Client: The target is a YbaB/EbfC family nucleoid-associated protein from Nonomuraea africana: MFDFDPAGMGPEALERIGRRAEDSMRALAAAMENLTELSGEGEAAEGRVRAVVESDGTLRELRFDPRAMRLGSEELAQAATEAVRLAQRAVRERVEESVRGLAALPDDLEAAGRQLDEVREVFSAALAARRR

The starting nanobody, numbered sequentially, is: QVQLVESGGGLVQAGGSLRLSCAASESISRAFFIGWFRQAPGPEREFVATILVMLDRTYYRNSVKGRFTISRDNAKNTVYLQMNNMKPEDTAVYYCAALAKKSPGSSKYEFYWGQGTQVTVSS

Backbone model:
Amino acid sequence: MFDFDPAGMGPEALERIGRRAEDSMRALAAAMENLTELSGEGEAAEGRVRAVVESDGTLRELRFDPRAMRLGSEELAQAATEAVRLAQRAVRERVEESVRGLAALPDDLEAAGRQLDEVREVFSAALAARRR
Amino acid sequence: QVQLVESGGGLVQAGGSLRLSCAASESISRAFFIGWFRQAPGPEREFVATILVMLDRTYYRNSVKGRFTISRDNAKNTVYLQMNNMKPEDTAVYYCAALAKKSPGSSKYEFYWGQGTQVTVSS
Repeated sequence: MFDFDPAGMGPEALERIGRRAEDSMRALAAAMENLTELSGEGEAAEGRVRAVVESDGTLRELRFDPRAMRLGSEELAQAATEAVRLAQRAVRERVEESVRGLAALPDDLEAAGRQLDEVREVFSAALAARRR
Repeated sequence: QVQLVESGGGLVQAGGSLRLSCAASESISRAFFIGWFRQAPGPEREFVATILVMLDRTYYRNSVKGRFTISRDNAKNTVYLQMNNMKPEDTAVYYCAALAKKSPGSSKYEFYWGQGTQVTVSS
């Protein structure tokens, strides 16, 4: 939350506002990078087949419990496919959930940018007044 | 290694339109984010628009919503920024940026930037 008070502005307050706007841009980039580290898990055949996928849906790991070997080849293939699909759905849902906060970030960045522009305008006017 | 090359910049009158292109050396369908930032003289780079590739969703800086449209053509490995009703404050160097893996075997995403293309809006 940015707290702007142009009426109370001194040099230190102006610098602090600039730093907060820059920090907000850095926070957006960091949040975008953090989304890439999410993963998803899926299970099938009563937990005997497990899949983990990366944030982009790429398969990271597929594990079979020894008890999964009792399944026929077709059943095992179906369980593996299901586990992967569930993992991919899970990571998609996690990414979507996290992006809801990021969907607000462009508006937050715009508000910060507008406040900074308003501060720049006040500063420019103050400088012009001092030159008189 | 992801390489990004912008084109389509130039001089335009206020109220006019311009379309930027960004050609990628790697499949853009494998990027996590791909989009546009800009830098006016002096200040830091600011976000303009991006595609979250996994969800095929777009996000815009509020000041450009309704005027700018980001899109992509996966077959051409190209991202576009259609800029309509341009204003003098849109004057900046526009950078294509992608959050992507360095190589297919990499587990880590990094930001990659193009060289930039100048857009100037005259009043």

Consultant: All structures and binding outcomes here are computed predictions, and none has been measured.

Client: Would F33L, Y59Q and F111W together be expected to raise or lower binding?

Consultant: Lower it, most likely. In the starting design, our reference, CDR1's F33 rests on target M32 and L35, CDR2's Y59 on V99 and A103, and CDR3's F111 on A29, M32 and E33. The variant has no reliable pose. Lost aromatic packing may matter, but no single substitution can be blamed.

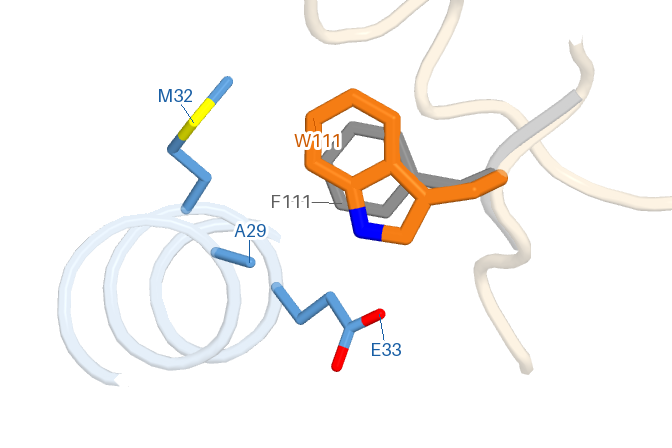
F111W, overlaid on the reference pose, near target A29, M32 and E33, with the old side chain gray, the new orange and target residues blue. The close-ups each come from a single predicted structure, whose polar contacts are dashed; a bond that most other predictions lack is treated as absent in the text.

Client: Should L55R be considered a downgrade?

Consultant: Yes, a predicted downgrade. L55 in CDR2 lies against target R92 and E96, and with arginine no dependable pose emerges. Arginine could pair with E96, but R92 may repel it, and leucine's nonpolar packing is sacrificed.

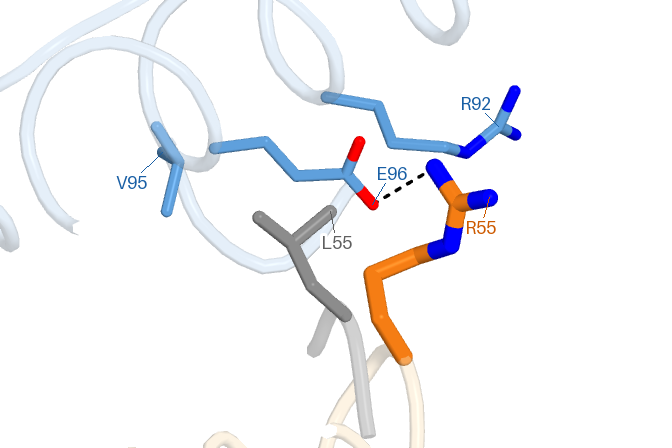
L55R beside target R92, V95 and E96.

Client: Does Y109F lose affinity?

Consultant: No, it gains predicted affinity and becomes the reference. Y109 in CDR3 touches target T36 and hydrogen-bonds to D56; phenylalanine, lacking the hydroxyl, packs against both. The pose shifts: binder L52 leaves target V99, while binder M54 gains contact with D56 and a backbone hydrogen bond to R92. That reseating may outweigh the lost bond.

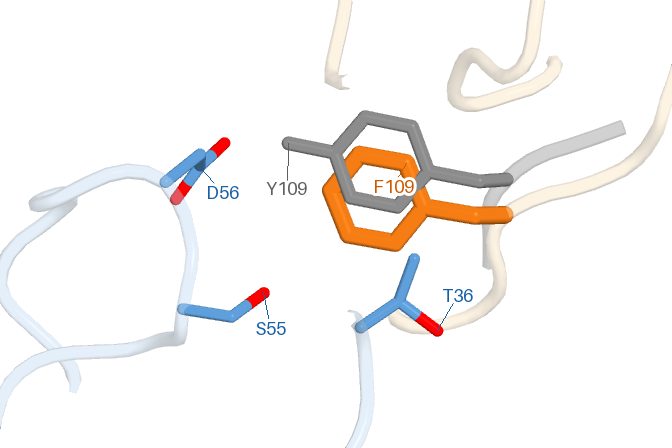
Y109F beside target T36, S55 and D56.

Client: Hypothetically, would L55M, F109N and F111M make this binder worse or better?

Consultant: Much worse, by prediction, with no credible pose. The rings that meet target T36 and D56 and the helix around M32 both disappear, and the leucine against R92 and E96 becomes a more flexible chain. The combined loss of shape is a plausible cause.

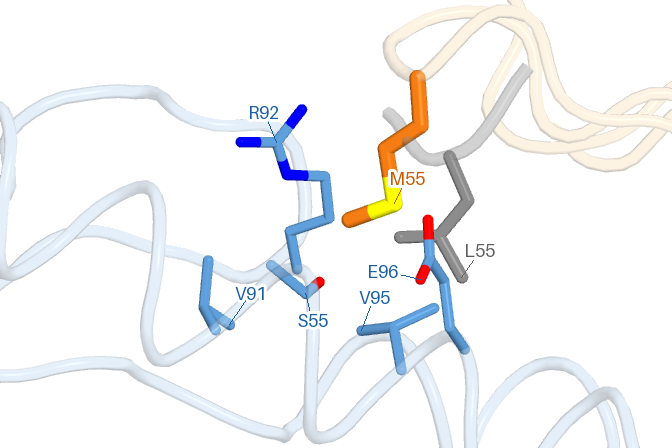
L55M near target S55, V91, R92, V95 and E96.

Client: Indicate whether combining Y59M, L99M and F109Y raises, lowers or preserves binding.

Consultant: It lowers predicted binding. In the reference, Y59 covers target V99, and CDR3's L99 sits on target M32, E33 and T36. The variant's placement is uncertain. Restoring tyrosine at 109 reverses a favorable substitution, though the methionines may also contribute.

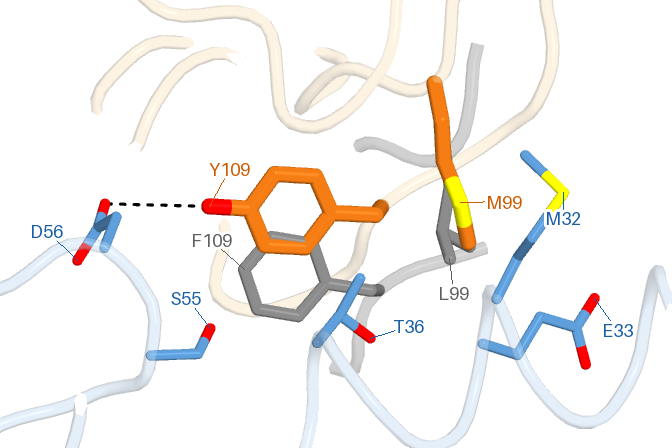
L99M and F109Y near target M32, E33, T36, S55 and D56.

Client: Would F32D, R57L and F109W be expected to raise or lower binding?

Consultant: Lower it sharply, most likely, leaving no trustworthy pose. F32 in CDR1 contacts target L35, T36, S55 and V95, a poor setting for a charge. Leucine cannot keep the salt bridge from CDR2's R57 to target E96, and tryptophan adds bulk by T36 and D56. Any of these could hurt.

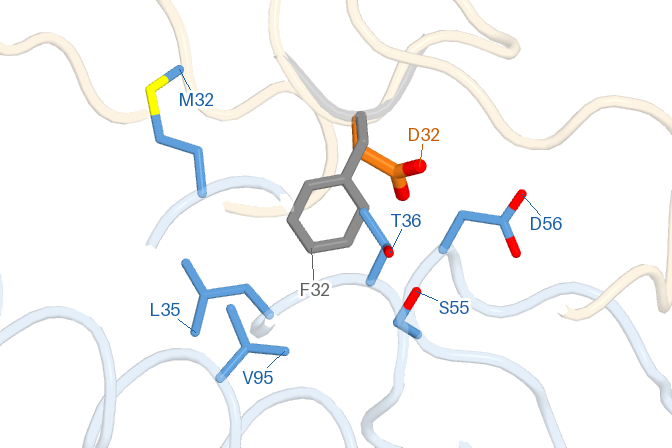
F32D, overlaid on the reference pose, near target M32, L35, T36, S55, D56 and V95.

Client: Is M54I a downgrade?

Consultant: Yes, a computed downgrade. Isoleucine keeps this CDR2 position's contacts with target S55, V91, R92 and V95, but loses D56 and the backbone hydrogen bond to R92. The pose moves, and binder F32, F33 and L52 shed contacts. Branching next to the backbone may fit poorly here.

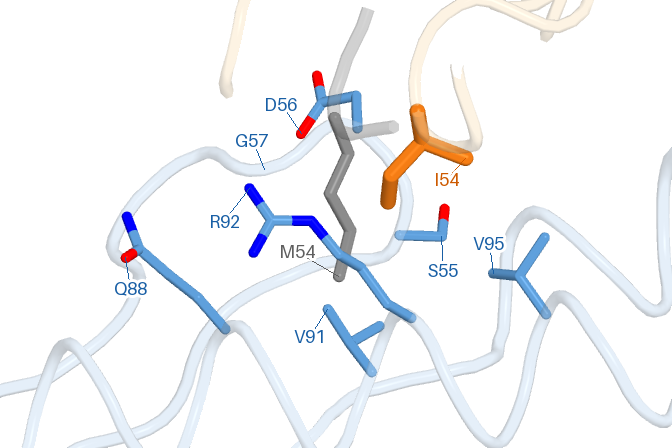
M54I among target S55, D56, G57, Q88, V91, R92 and V95.

Client: Does the variant with F33M and L99F lose affinity?

Consultant: Yes, predicted affinity is lost. Methionine at 33 keeps target M32 but trades L35 for L105 and L109. Phenylalanine at 99 keeps only M32, giving up E33 and T36. The binder shifts, and its F32, L52 and Y59 lose contacts too, suggesting that the original pair fits this helix better.

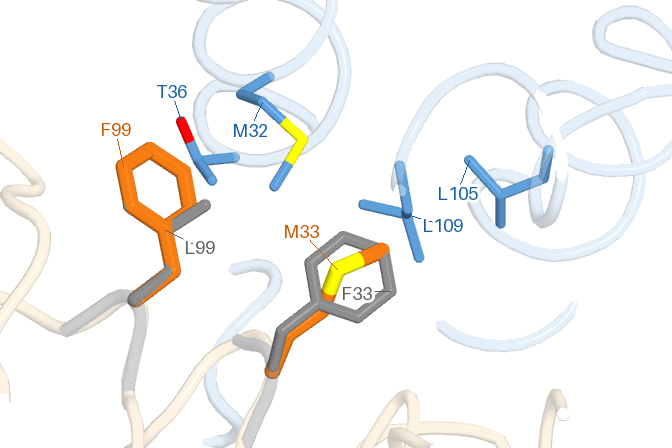
L99F and F33M, with the old binder overlaid on the new pose, near target M32, T36, L105 and L109.

Client: Would M54L, T58A and F109K make the binder worse or better?

Consultant: Better, as modelled, and all three enter the reference. Leucine at 54 loses target D56 but, unlike isoleucine, keeps the backbone hydrogen bond to R92. Lysine at 109 leaves D56, stays against target T36, hydrogen-bonds to its backbone and forms a salt bridge with E37. CDR2's position 58 has no lasting contact either way. The lysine's bonds may offset reduced packing by binder F32 and R57, but its contribution is not isolated.

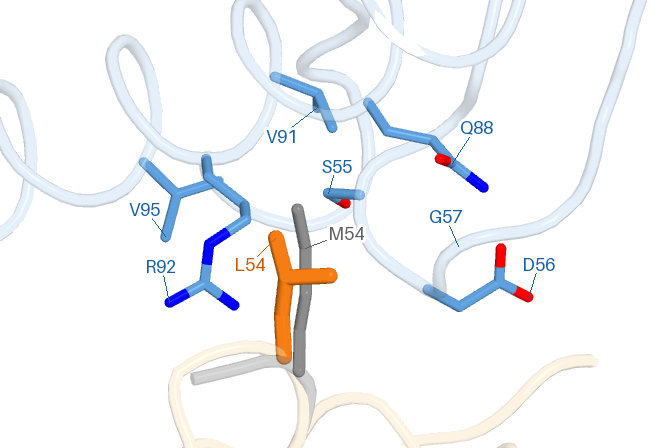
M54L among target S55, D56, G57, Q88, V91, R92 and V95.

Client: Do F32K, K108R and E110R raise, lower or preserve binding?

Consultant: They greatly lower predicted binding, and no convincing pose remains. F32 lies on target T36, S55 and D56, whereas CDR3's K108 and E110 make no persistent contact. Losing the ring is the natural suspect, although the added positive charge could also disturb the loops.

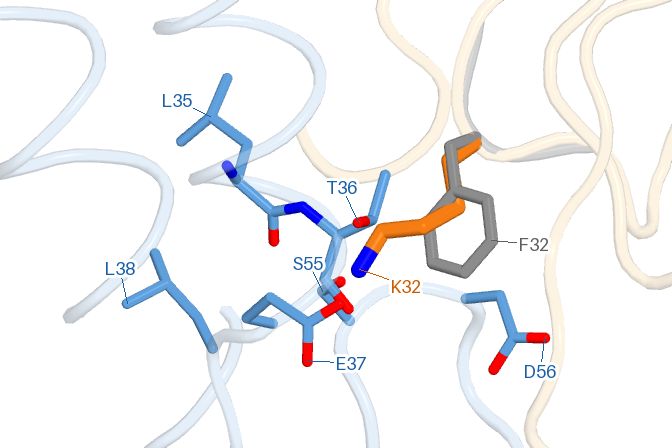
F32K, overlaid on the reference pose, near target L35, T36, E37, L38, S55 and D56.

Client: Would A31P with F111W be expected to raise or lower binding?

Consultant: Raise it, most likely, so both carry forward. F111 touches target M32 and E33; tryptophan keeps M32, reaches A29 and hydrogen-bonds to E33, as its ring NH allows. Position 31 makes no regular contact, though proline might stiffen CDR1. Either could help. F111W also appears in the first trial, where its companions or the different background may explain the decline.

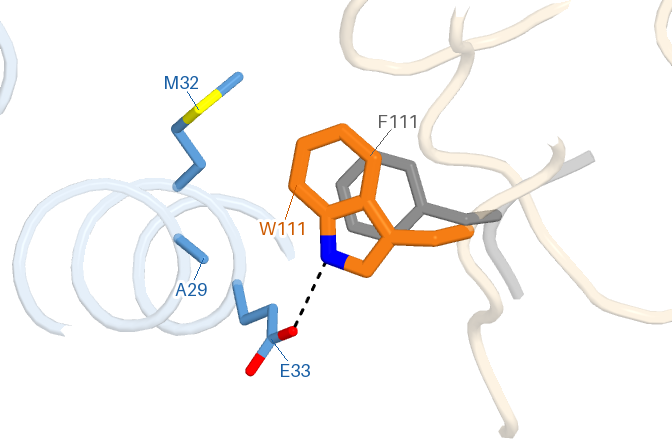
F111W beside target A29, M32 and E33.

Client: Should L52E, Y59N and L99I be considered a downgrade?

Consultant: No, essentially a lateral move in the predictions, so the reference stands. Glutamate at CDR2's position 52 adds target L35 and V99 to leucine's contact with V95. Asparagine at 59 only grazes target V99 and A103, and isoleucine at 99 loses E33. Binder R57 and K109 gain some packing, so gains and losses may cancel.

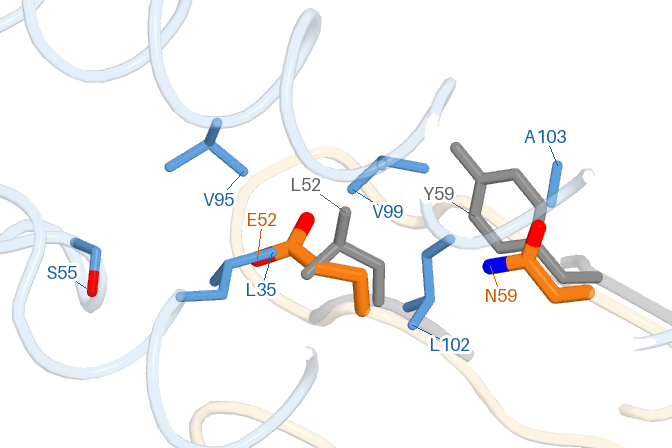
L52E and Y59N near target L35, S55, V95, V99, L102 and A103.

Client: Does L52F lose affinity?

Consultant: Yes, it is expected to. The ring exchanges target V95 for L35, V99 and L102, and binder L55 and Y59 gain contacts. However, binder F37 leaves target M25, and binder L99 leaves M32. Extra bulk may ease the binder off that helix, despite the suitable hydrophobic chemistry.

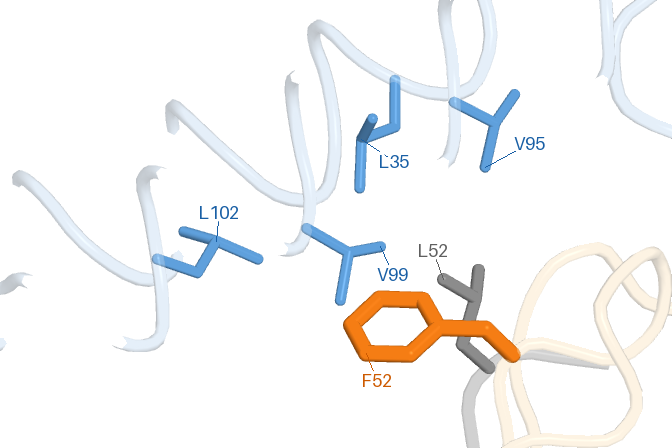
L52F among target L35, V95, V99 and L102.

Client: Would L55D with L99T make binding worse or better?

Consultant: Far worse, according to the prediction. L55 rests on target R92, V95 and E96; aspartate loses that packing and puts negative charge near E96. Threonine at 99 merely brushes T36, abandoning M32 and E33. The pose shifts, pulling binder F33 off M32 as well. Repulsion and lost nonpolar surface probably both contribute.

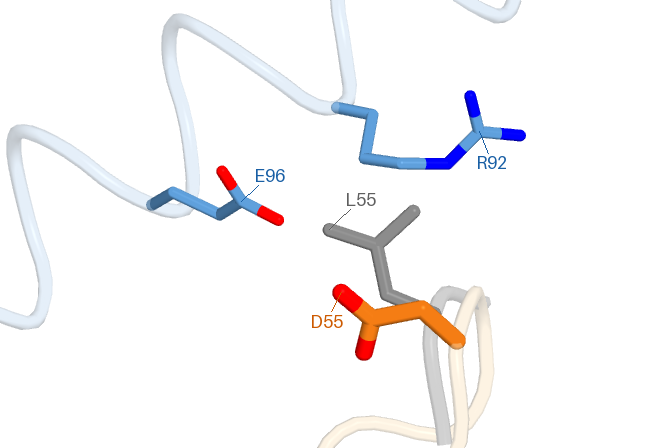
L55D, with the old binder overlaid on the new pose, near target R92 and E96.

Client: Indicate whether L52F with L54V raises, lowers or preserves binding.

Consultant: It lowers computed binding. Phenylalanine again swaps target V95 for L35, V99 and L102. The shorter valine keeps S55, V95 and the backbone hydrogen bond to R92, but stops packing against V91 and R92. Binder F33, Y59 and L99 also lose contacts. Since L52F is unfavorable alone, valine's share is unclear.

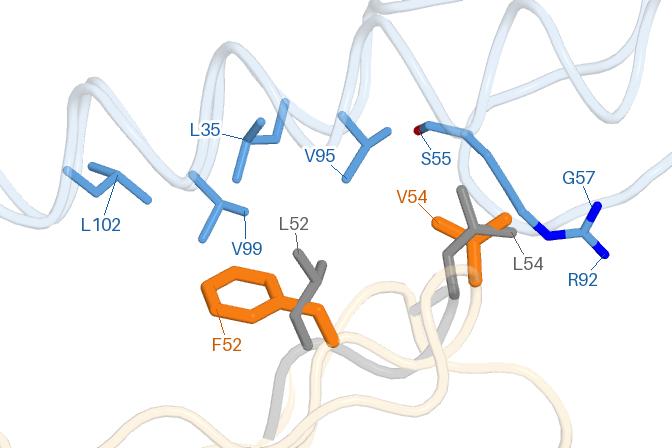
L54V and L52F near target L35, S55, G57, R92, V95, V99 and L102.

Client: Which design is best overall?

Consultant: The one carrying A31P, M54L, T58A, F109K and F111W, predicted to bind far better than the start, with a confidently modelled interface: QVQLVESGGGLVQAGGSLRLSCAASESISRPFFIGWFRQAPGPEREFVATILVLLDRAYYRNSVKGRFTISRDNAKNTVYLQMNNMKPEDTAVYYCAALAKKSPGSSKKEWYWGQGTQVTVSS

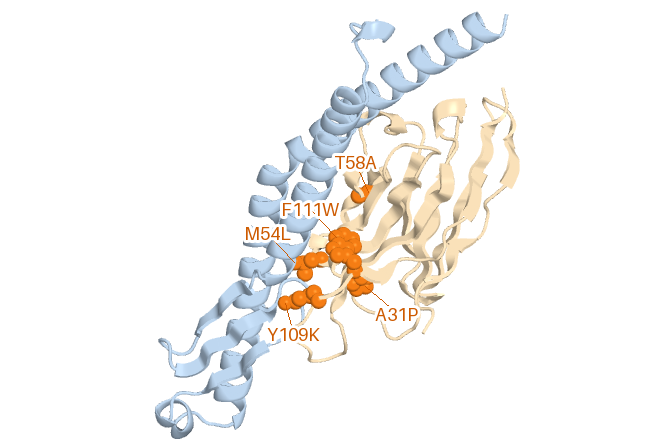
The final complex, with the target pale blue, the binder pale orange and side chains that differ from the start as orange spheres.

Client: What does this target want from a binder?

Consultant: The predictions favor well-fitted hydrophobic side chains on two helices. Binder F32, F33, L99 and W111 cover the target's stretch from A29 to T36, with framework F37 and F47 on M25 and L28. Binder L52, L54, L55 and Y59 cover V91 to V99, with L54 also making a backbone hydrogen bond to R92.

They also favor polar partners for the surrounding acids: binder K109 for target E37, K101 for E54 and D56, R57 for E96, and W111's ring NH for E33.

They argue against arginine at binder position 55, isoleucine at 54, phenylalanine at 52 and tyrosine at 109. Charge at 32, aspartate at 55 and threonine or phenylalanine at 99 also look risky, although that evidence comes only from combined substitutions.